Engineer: A cysteine at the end of a helix marks this site on the target, a CRM domain-containing protein from Actinomycetota. The binder is a nanobody, numbered sequentially along its chain.

The target is: MSLTGRQIRQLRKIGHHLDPVVIIGKANVGAGTVAQASESLEAHELIKCSVLDTSALTARAAADEVAKSCGAEIVQVIGRRFTLYRRSSRDDIEHIDIS

The starting design is: EVQLVESGGGVVQPGGSLRLSCAASGFTISKSIMYWYRQAAGIERELIASIFVPGNIAYVDSVKGRFTISRDNSENTMYLQMNSLRAEDTGLYYCAKPELRSGGSRGSGVPPYLVWGQGTLVTVSS

A model of the two together, with the target as the first chain:
Amino acid sequence: MSLTGRQIRQLRKIGHHLDPVVIIGKANVGAGTVAQASESLEAHELIKCSVLDTSALTARAAADEVAKSCGAEIVQVIGRRFTLYRRSSRDDIEHIDIS
Amino acid sequence: EVQLVESGGGVVQPGGSLRLSCAASGFTISKSIMYWYRQAAGIERELIASIFVPGNIAYVDSVKGRFTISRDNSENTMYLQMNSLRAEDTGLYYCAKPELRSGGSRGSGVPPYLVWGQGTLVTVSS
Repeated sequence: MSLTGRQIRQLRKIGHHLDPVVIIGKANVGAGTVAQASESLEAHELIKCSVLDTSALTARAAADEVAKSCGAEIVQVIGRRFTLYRRSSRDDIEHIDIS
Repeated sequence: EVQLVESGGGVVQPGGSLRLSCAASGFTISKSIMYWYRQAAGIERELIASIFVPGNIAYVDSVKGRFTISRDNSENTMYLQMNSLRAEDTGLYYCAKPELRSGGSRGSGVPPYLVWGQGTLVTVSS
């Protein structure tokens, strides 16, 4: 499901203070990167990723690749960082309220 | 109790095919990230394929185009179709899932533990 503009703005506000939990370096986006991102999304639903200068990818390119691979929505791309959202399938966490 | 049981391994000639199965119990396979790993002698286990909760799939380059991961949610089973097998594909194949920790703060980098099956042996020889 795609996010509305209001939902994106709400997620950007929540995500402003997040530290990156996925770091993309000289190996670019590999299967391990995608797995790490997907695991973090299941635990937290909203994650921030950072693209180091050692990567050949722009932040937009990395975001597109990770989001497509994980089935996640891109919330924001700023500088060398991007934020992804995916509702967790878990019932034992507090889901982010984006209604 | 979460359990993963692999099957379908065997001995095959180069260029041959095998289909591995991973029967899951104690959880719903469609609600979990699922992995295939393999381990050659003297080497650490290597992630080779992933299927994510929405159904998106990722492979390492060495198997891309030859291996296909899939799942059958009605049977609670994951599969790995391996085609064009090579001697370097020989190894013990494991399915795995992350056991995600509950209660972590948003944005914390809590590493998951993996739940493993016992493995099924694939030998590509001659």

Analyst: Every structure and binding effect here is a computed prediction, with no measurement behind it. Each round edits the template, meaning the best design so far.

Engineer: Would the R106→K variant, edited in the binder's CDR3, outcompete the starting design for the target?

Analyst: No, it is predicted to lose. Lysine keeps the positive charge but gives up arginine's broad, flat guanidinium group. Neither design settles into a reliable pose, so contacts cannot explain the difference. R106 stays.

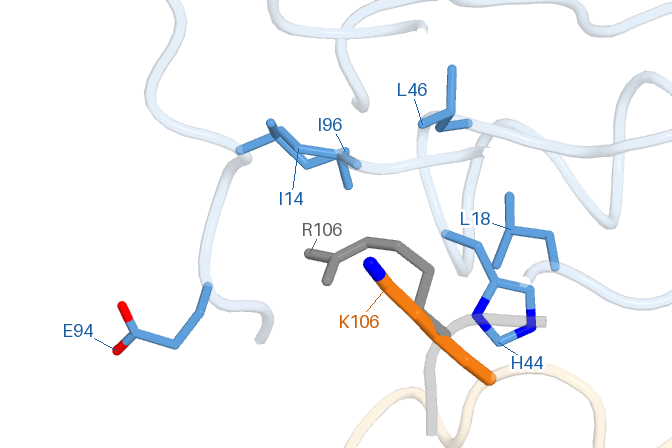
R106→K is shown with the old side chain gray, the new one orange and target residues, including L18, H44 and I96, blue. Throughout, dashed lines are the polar contacts of just the one model drawn; the description keeps to bonds found in a majority of the models.

Engineer: Is binding preserved with P98→L, also in CDR3?

Analyst: No, predicted binding is reduced. Leucine adds bulk and removes proline's restraint on the backbone, which may matter near the base of the loop. The pose is uncertain before and after, and the template keeps P98.

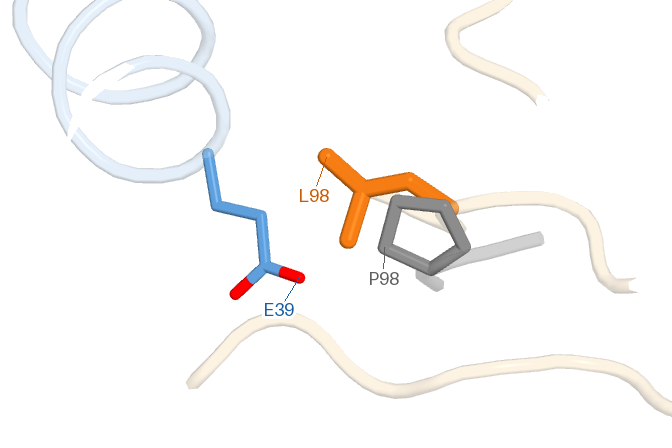
P98→L is shown with target E39.

Engineer: Could S105→L cost the binder some of its grip?

Analyst: Yes, the modelled grip loosens. A small polar CDR3 residue becomes a greasy one, but without a dependable pose for either, I cannot tie the loss to a contact. The edit is dropped.

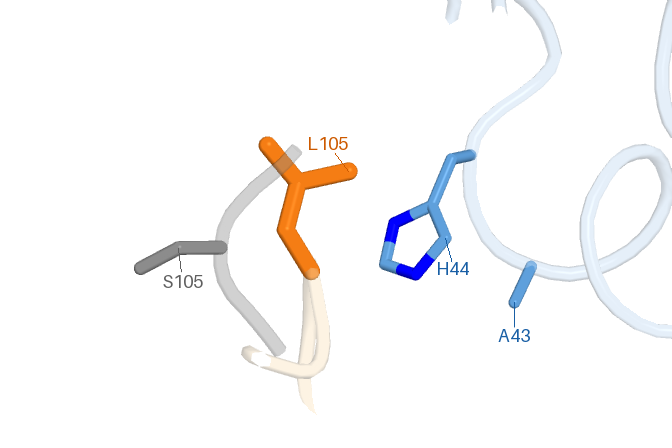
S105→L is shown with target A43 and H44.

Engineer: Would S105→Y outcompete the template?

Analyst: No, it is expected to lose too. Tyrosine keeps a hydroxyl but carries it on a large ring. The binder's placement remains unresolved, so the cause does as well, and the starting design is still the template.

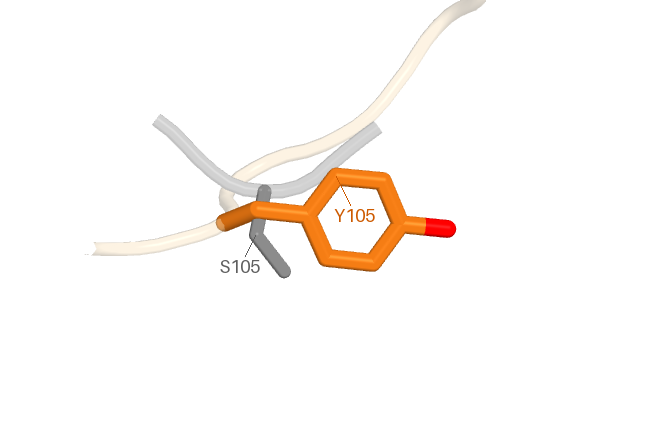
S105→Y is shown with no target residue close enough to draw.

Engineer: Is binding preserved with A58→N, in CDR2?

Analyst: Preserved and greatly improved, by prediction. The alanine version has no clear pose, whereas this one settles with N58 against V34 on a target helix. A longer, polar side chain may help seat CDR2. This variant becomes the template.

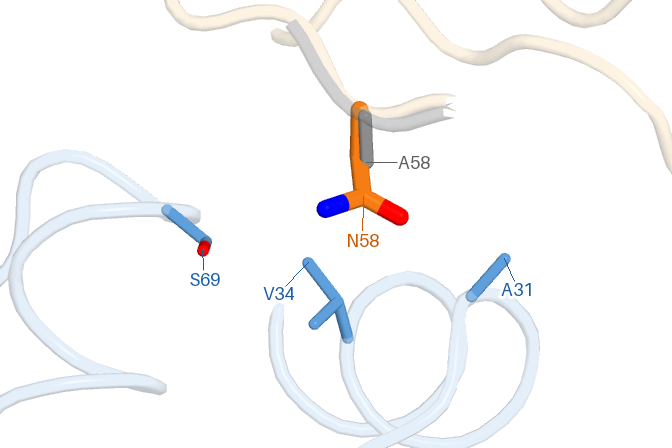
A58→N is shown with target A31, V34 and S69.

Engineer: Could I57→T, next door, cost some grip?

Analyst: No, the predicted grip tightens. I57 has no consistent partner, and T57 only grazes target S69. Elsewhere, binder F52 gains packing against target C70, while binder L100 loses its contact with target E39. The benefit may therefore come indirectly, from a shift in how the binder sits. T57 is carried forward.

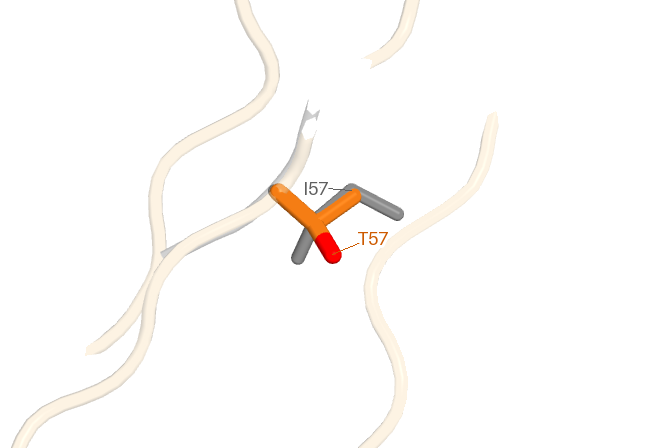
I57→T is shown with no target residue near enough to draw.

Engineer: Would T57→S outcompete that template?

Analyst: No, it is predicted to lose. Both residues just brush target S69, so the contacts do not separate them. Threonine may offer a useful mix of branching and polarity, where isoleucine and serine each supply only one. T57 stays.

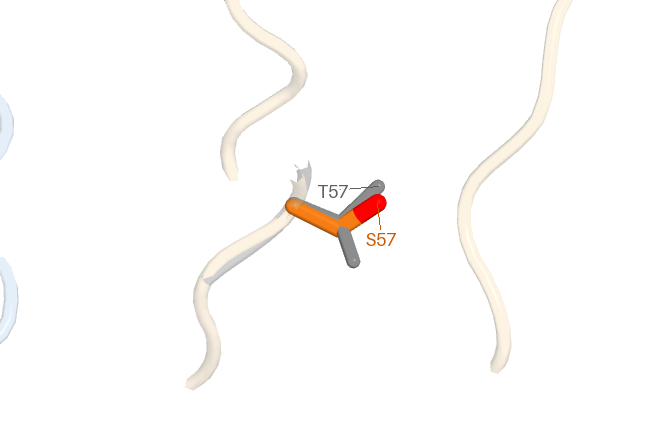
T57→S is shown with no target residue in drawing range.

Engineer: Is binding preserved with N56→L, in CDR2?

Analyst: No, computed binding falls sharply. N56 hydrogen-bonds to the backbone of target K68 and rests against C70, at the helix end. Leucine is similar in size, but its side chain cannot make that bond, which may be why the variant has no reliable pose. The template keeps N56.

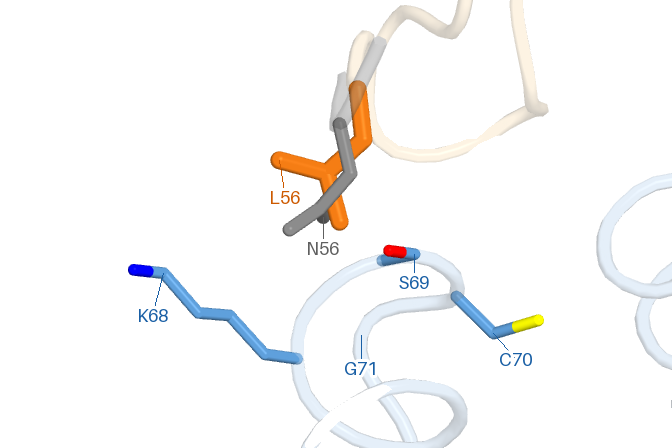
N56→L is shown with target K68, S69, C70 and G71.

Engineer: Could N56→W cost the binder some grip?

Analyst: Yes, the modelled grip loosens greatly, and the pose again becomes uncertain. Tryptophan can donate a hydrogen bond, but from a much bulkier frame. Both substitutions suggest that the target backbone at K68 suits a compact amide, and N56 remains.

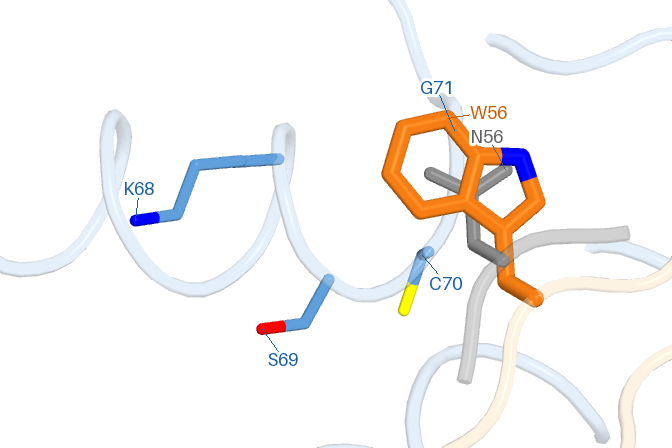
N56→W is shown with target K68, S69, C70 and G71.

Engineer: Would P54→W, in the same loop, outcompete the template?

Analyst: No, it is expected to lose by a wide margin. P54 lies against R86 in a target loop, while the tryptophan variant cannot be placed with confidence. Proline's small, rigid ring may shape the CDR2 turn, and it stays.

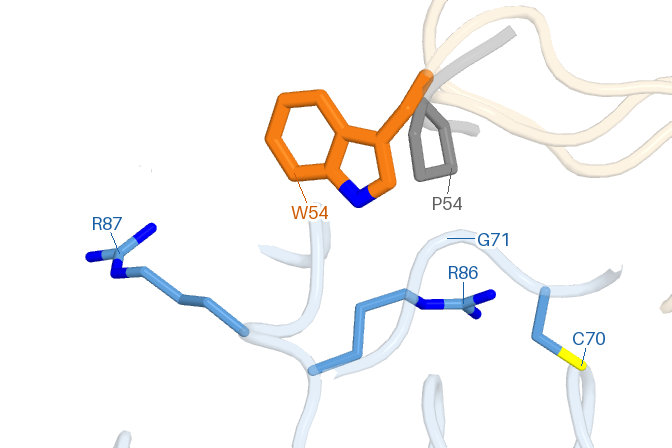
P54→W is shown with target C70, G71, R86 and R87.

Engineer: Is binding preserved with F52→Y, also in CDR2?

Analyst: No, predicted binding is much reduced. F52 nestles among target V34, A35, S38, S69 and C70, and adding a hydroxyl leaves no dependable pose. There may be no room to extend the rigid ring between those helices. The edit is dropped.

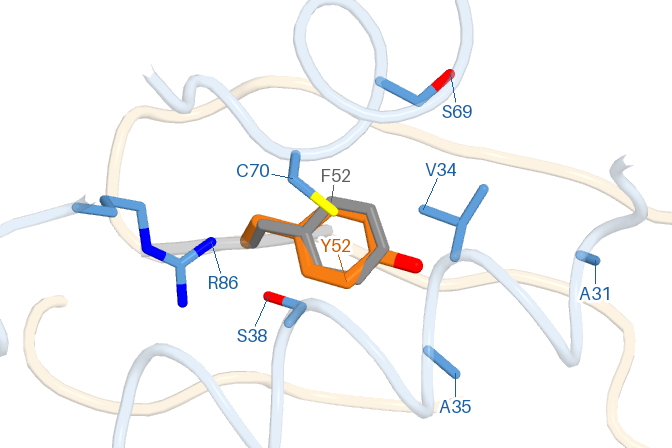
F52→Y is shown with target residues including V34, A35, S38, S69 and C70.

Engineer: Could P98→N cost some grip?

Analyst: Yes, the computed grip loosens a great deal. In this template P98 leans on target E39, and with asparagine the pose is unresolved. Since greasy and polar replacements both lose, proline's hold on the CDR3 backbone may be what counts. P98 stays.

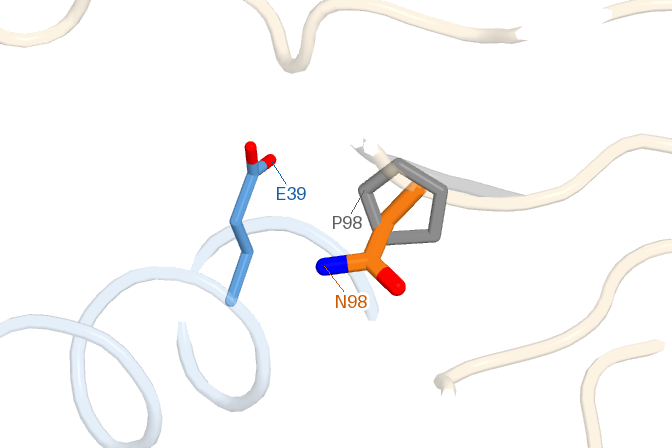
P98→N is shown with target E39.

Engineer: Would Y35→R, in CDR1, outcompete the template?

Analyst: No, it is predicted to lose heavily. Y35 sits against target A35 and E39 and hydrogen-bonds to that glutamate. Arginine looks like a natural partner for an acid, yet the variant has no settled pose. Charge apparently cannot replace the ring and its well-placed hydroxyl, so Y35 remains.

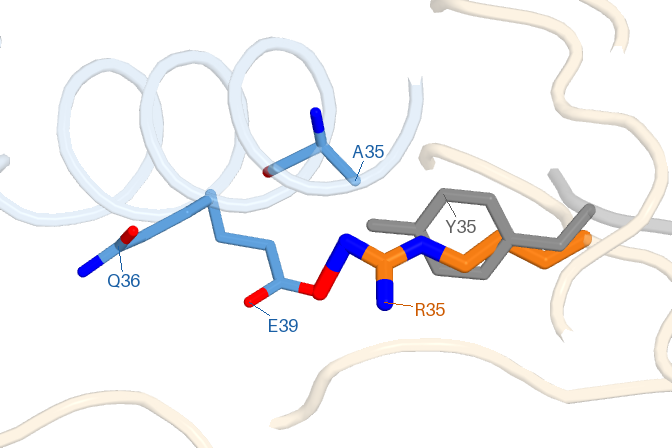
Y35→R is shown with target A35, Q36 and E39.

Engineer: Is binding preserved with R106→L?

Analyst: No, modelled binding drops steeply. R106 lies against target L18 and I96, hydrophobic partners that might seem to suit leucine, but L106 makes no lasting contact. Arginine's reach probably matters, and the earlier loss with lysine hints that its flat tip does too. R106 stays.

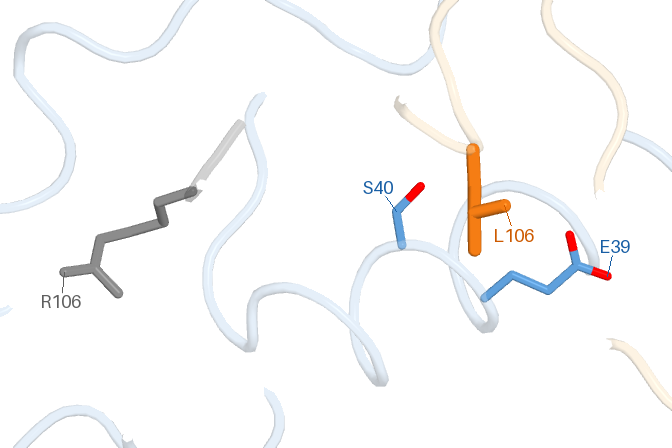
R106→L is shown with target E39 and S40, the old binder laid onto the new pose.

Engineer: Could S105→R cost the binder some grip?

Analyst: No, the predicted grip tightens. S105 makes a backbone hydrogen bond to target H44, whereas R105 only skims that histidine, so the contacts do not explain the gain. Leucine and tyrosine lose at this position, but on the starting design, which limits the comparison. R105 joins the template.

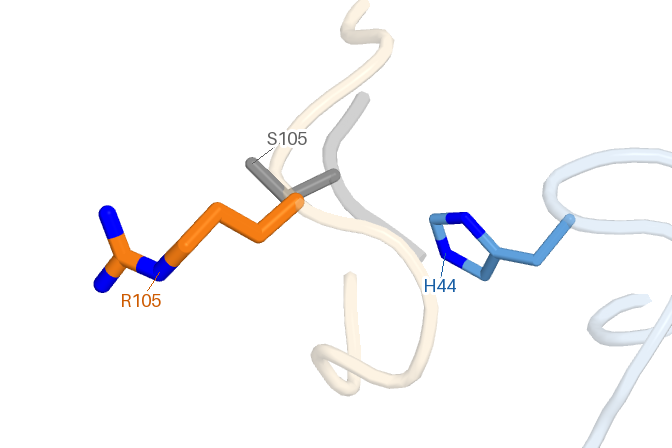
S105→R is shown with target H44.

Engineer: On this updated template, would P54→W outcompete proline?

Analyst: No, it is again expected to lose by far. This time there is a pose: W54 keeps proline's contact with target R86, adds R87 and S89, and hydrogen-bonds to the R87 backbone. Meanwhile binder F52 loses its packing on target S69. The added contacts may come at the expense of CDR2's shape and seating. P54 stays.

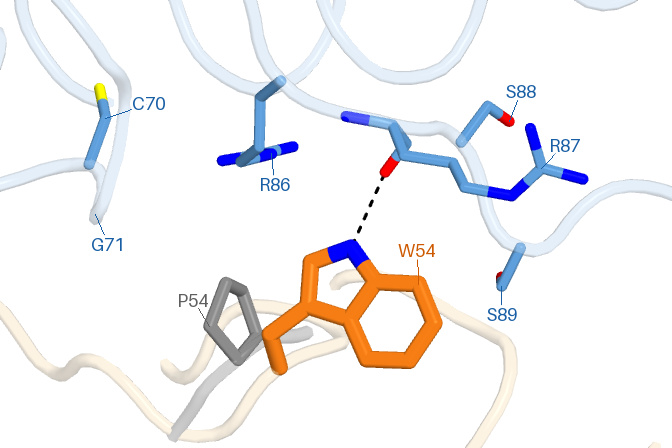
P54→W is shown with target residues including C70, R86, R87 and S89.

Engineer: Is binding preserved with N58→L?

Analyst: No, computed binding is severely reduced. N58 touches target V34, which might seem to invite leucine, yet the variant has no trustworthy pose. With alanine also far behind, the polar amide seems to matter beyond filling space. The template keeps N58.

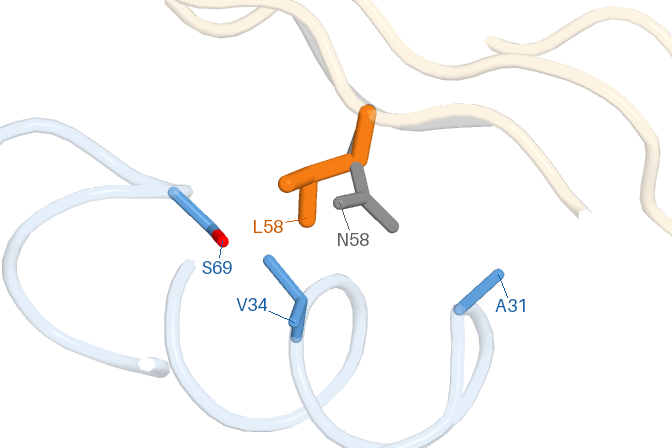
N58→L is shown with target A31, V34 and S69, the variant laid onto the earlier design's pose.

Engineer: Could F52→Q cost the binder some grip?

Analyst: No, the modelled grip tightens. Glutamine gives up the ring's packing on target V34, A35 and S69, keeps C70, and turns the S38 contact into a hydrogen bond. Binder N58 also gains a hydrogen bond to target S69. A slim, flexible amide may suit these serines in a space where tyrosine fits poorly. Q52 is kept.

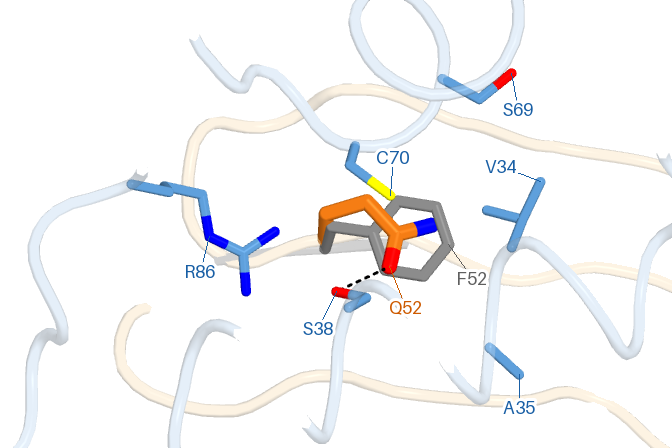
F52→Q is shown with target residues including V34, S38, S69 and C70.

Engineer: Which design comes out best overall?

Analyst: The one carrying A58→N, I57→T, S105→R and F52→Q. It is predicted to bind far better than the start, with a confidently modelled interface.

Its sequence is: EVQLVESGGGVVQPGGSLRLSCAASGFTISKSIMYWYRQAAGIERELIASIQVPGNTNYVDSVKGRFTISRDNSENTMYLQMNSLRAEDTGLYYCAKPELRSGGRRGSGVPPYLVWGQGTLVTVSS

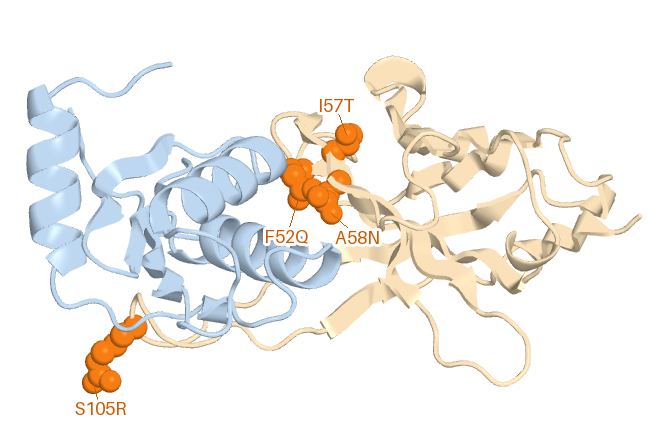
The whole final complex is shown with the target pale blue, the binder pale orange and side chains that differ from the start as orange spheres.

Engineer: What does this target want from a binder?

Analyst: Around target C70, the predictions favor amide side chains in CDR2 that both pack and hydrogen-bond. Binder Q52 bonds to target S38, N56 to the target's K68 backbone, and N58 to target S69. They also favor proline at binder position 54 and threonine at 57, perhaps for loop shape.

Target E39 is the other focus. The favored binder residues there are Y35, with its ring and hydroxyl, and the rigid P98. Binder I33 and L100 also touch that glutamate, though no edit tests them. Further along CDR3, the predictions prefer arginine at 106, reaching target L18, H44 and I96, and at 105, for less obvious reasons.

They disfavor swapping the amides at 56 or 58 for leucine, putting tryptophan at 54 or 56 or tyrosine at 52, replacing either proline, and shortening R106. Matching a neighbor's charge or greasiness is not enough here: predicted binding appears to depend on side chains with suitable reach, shape and hydrogen-bonding geometry.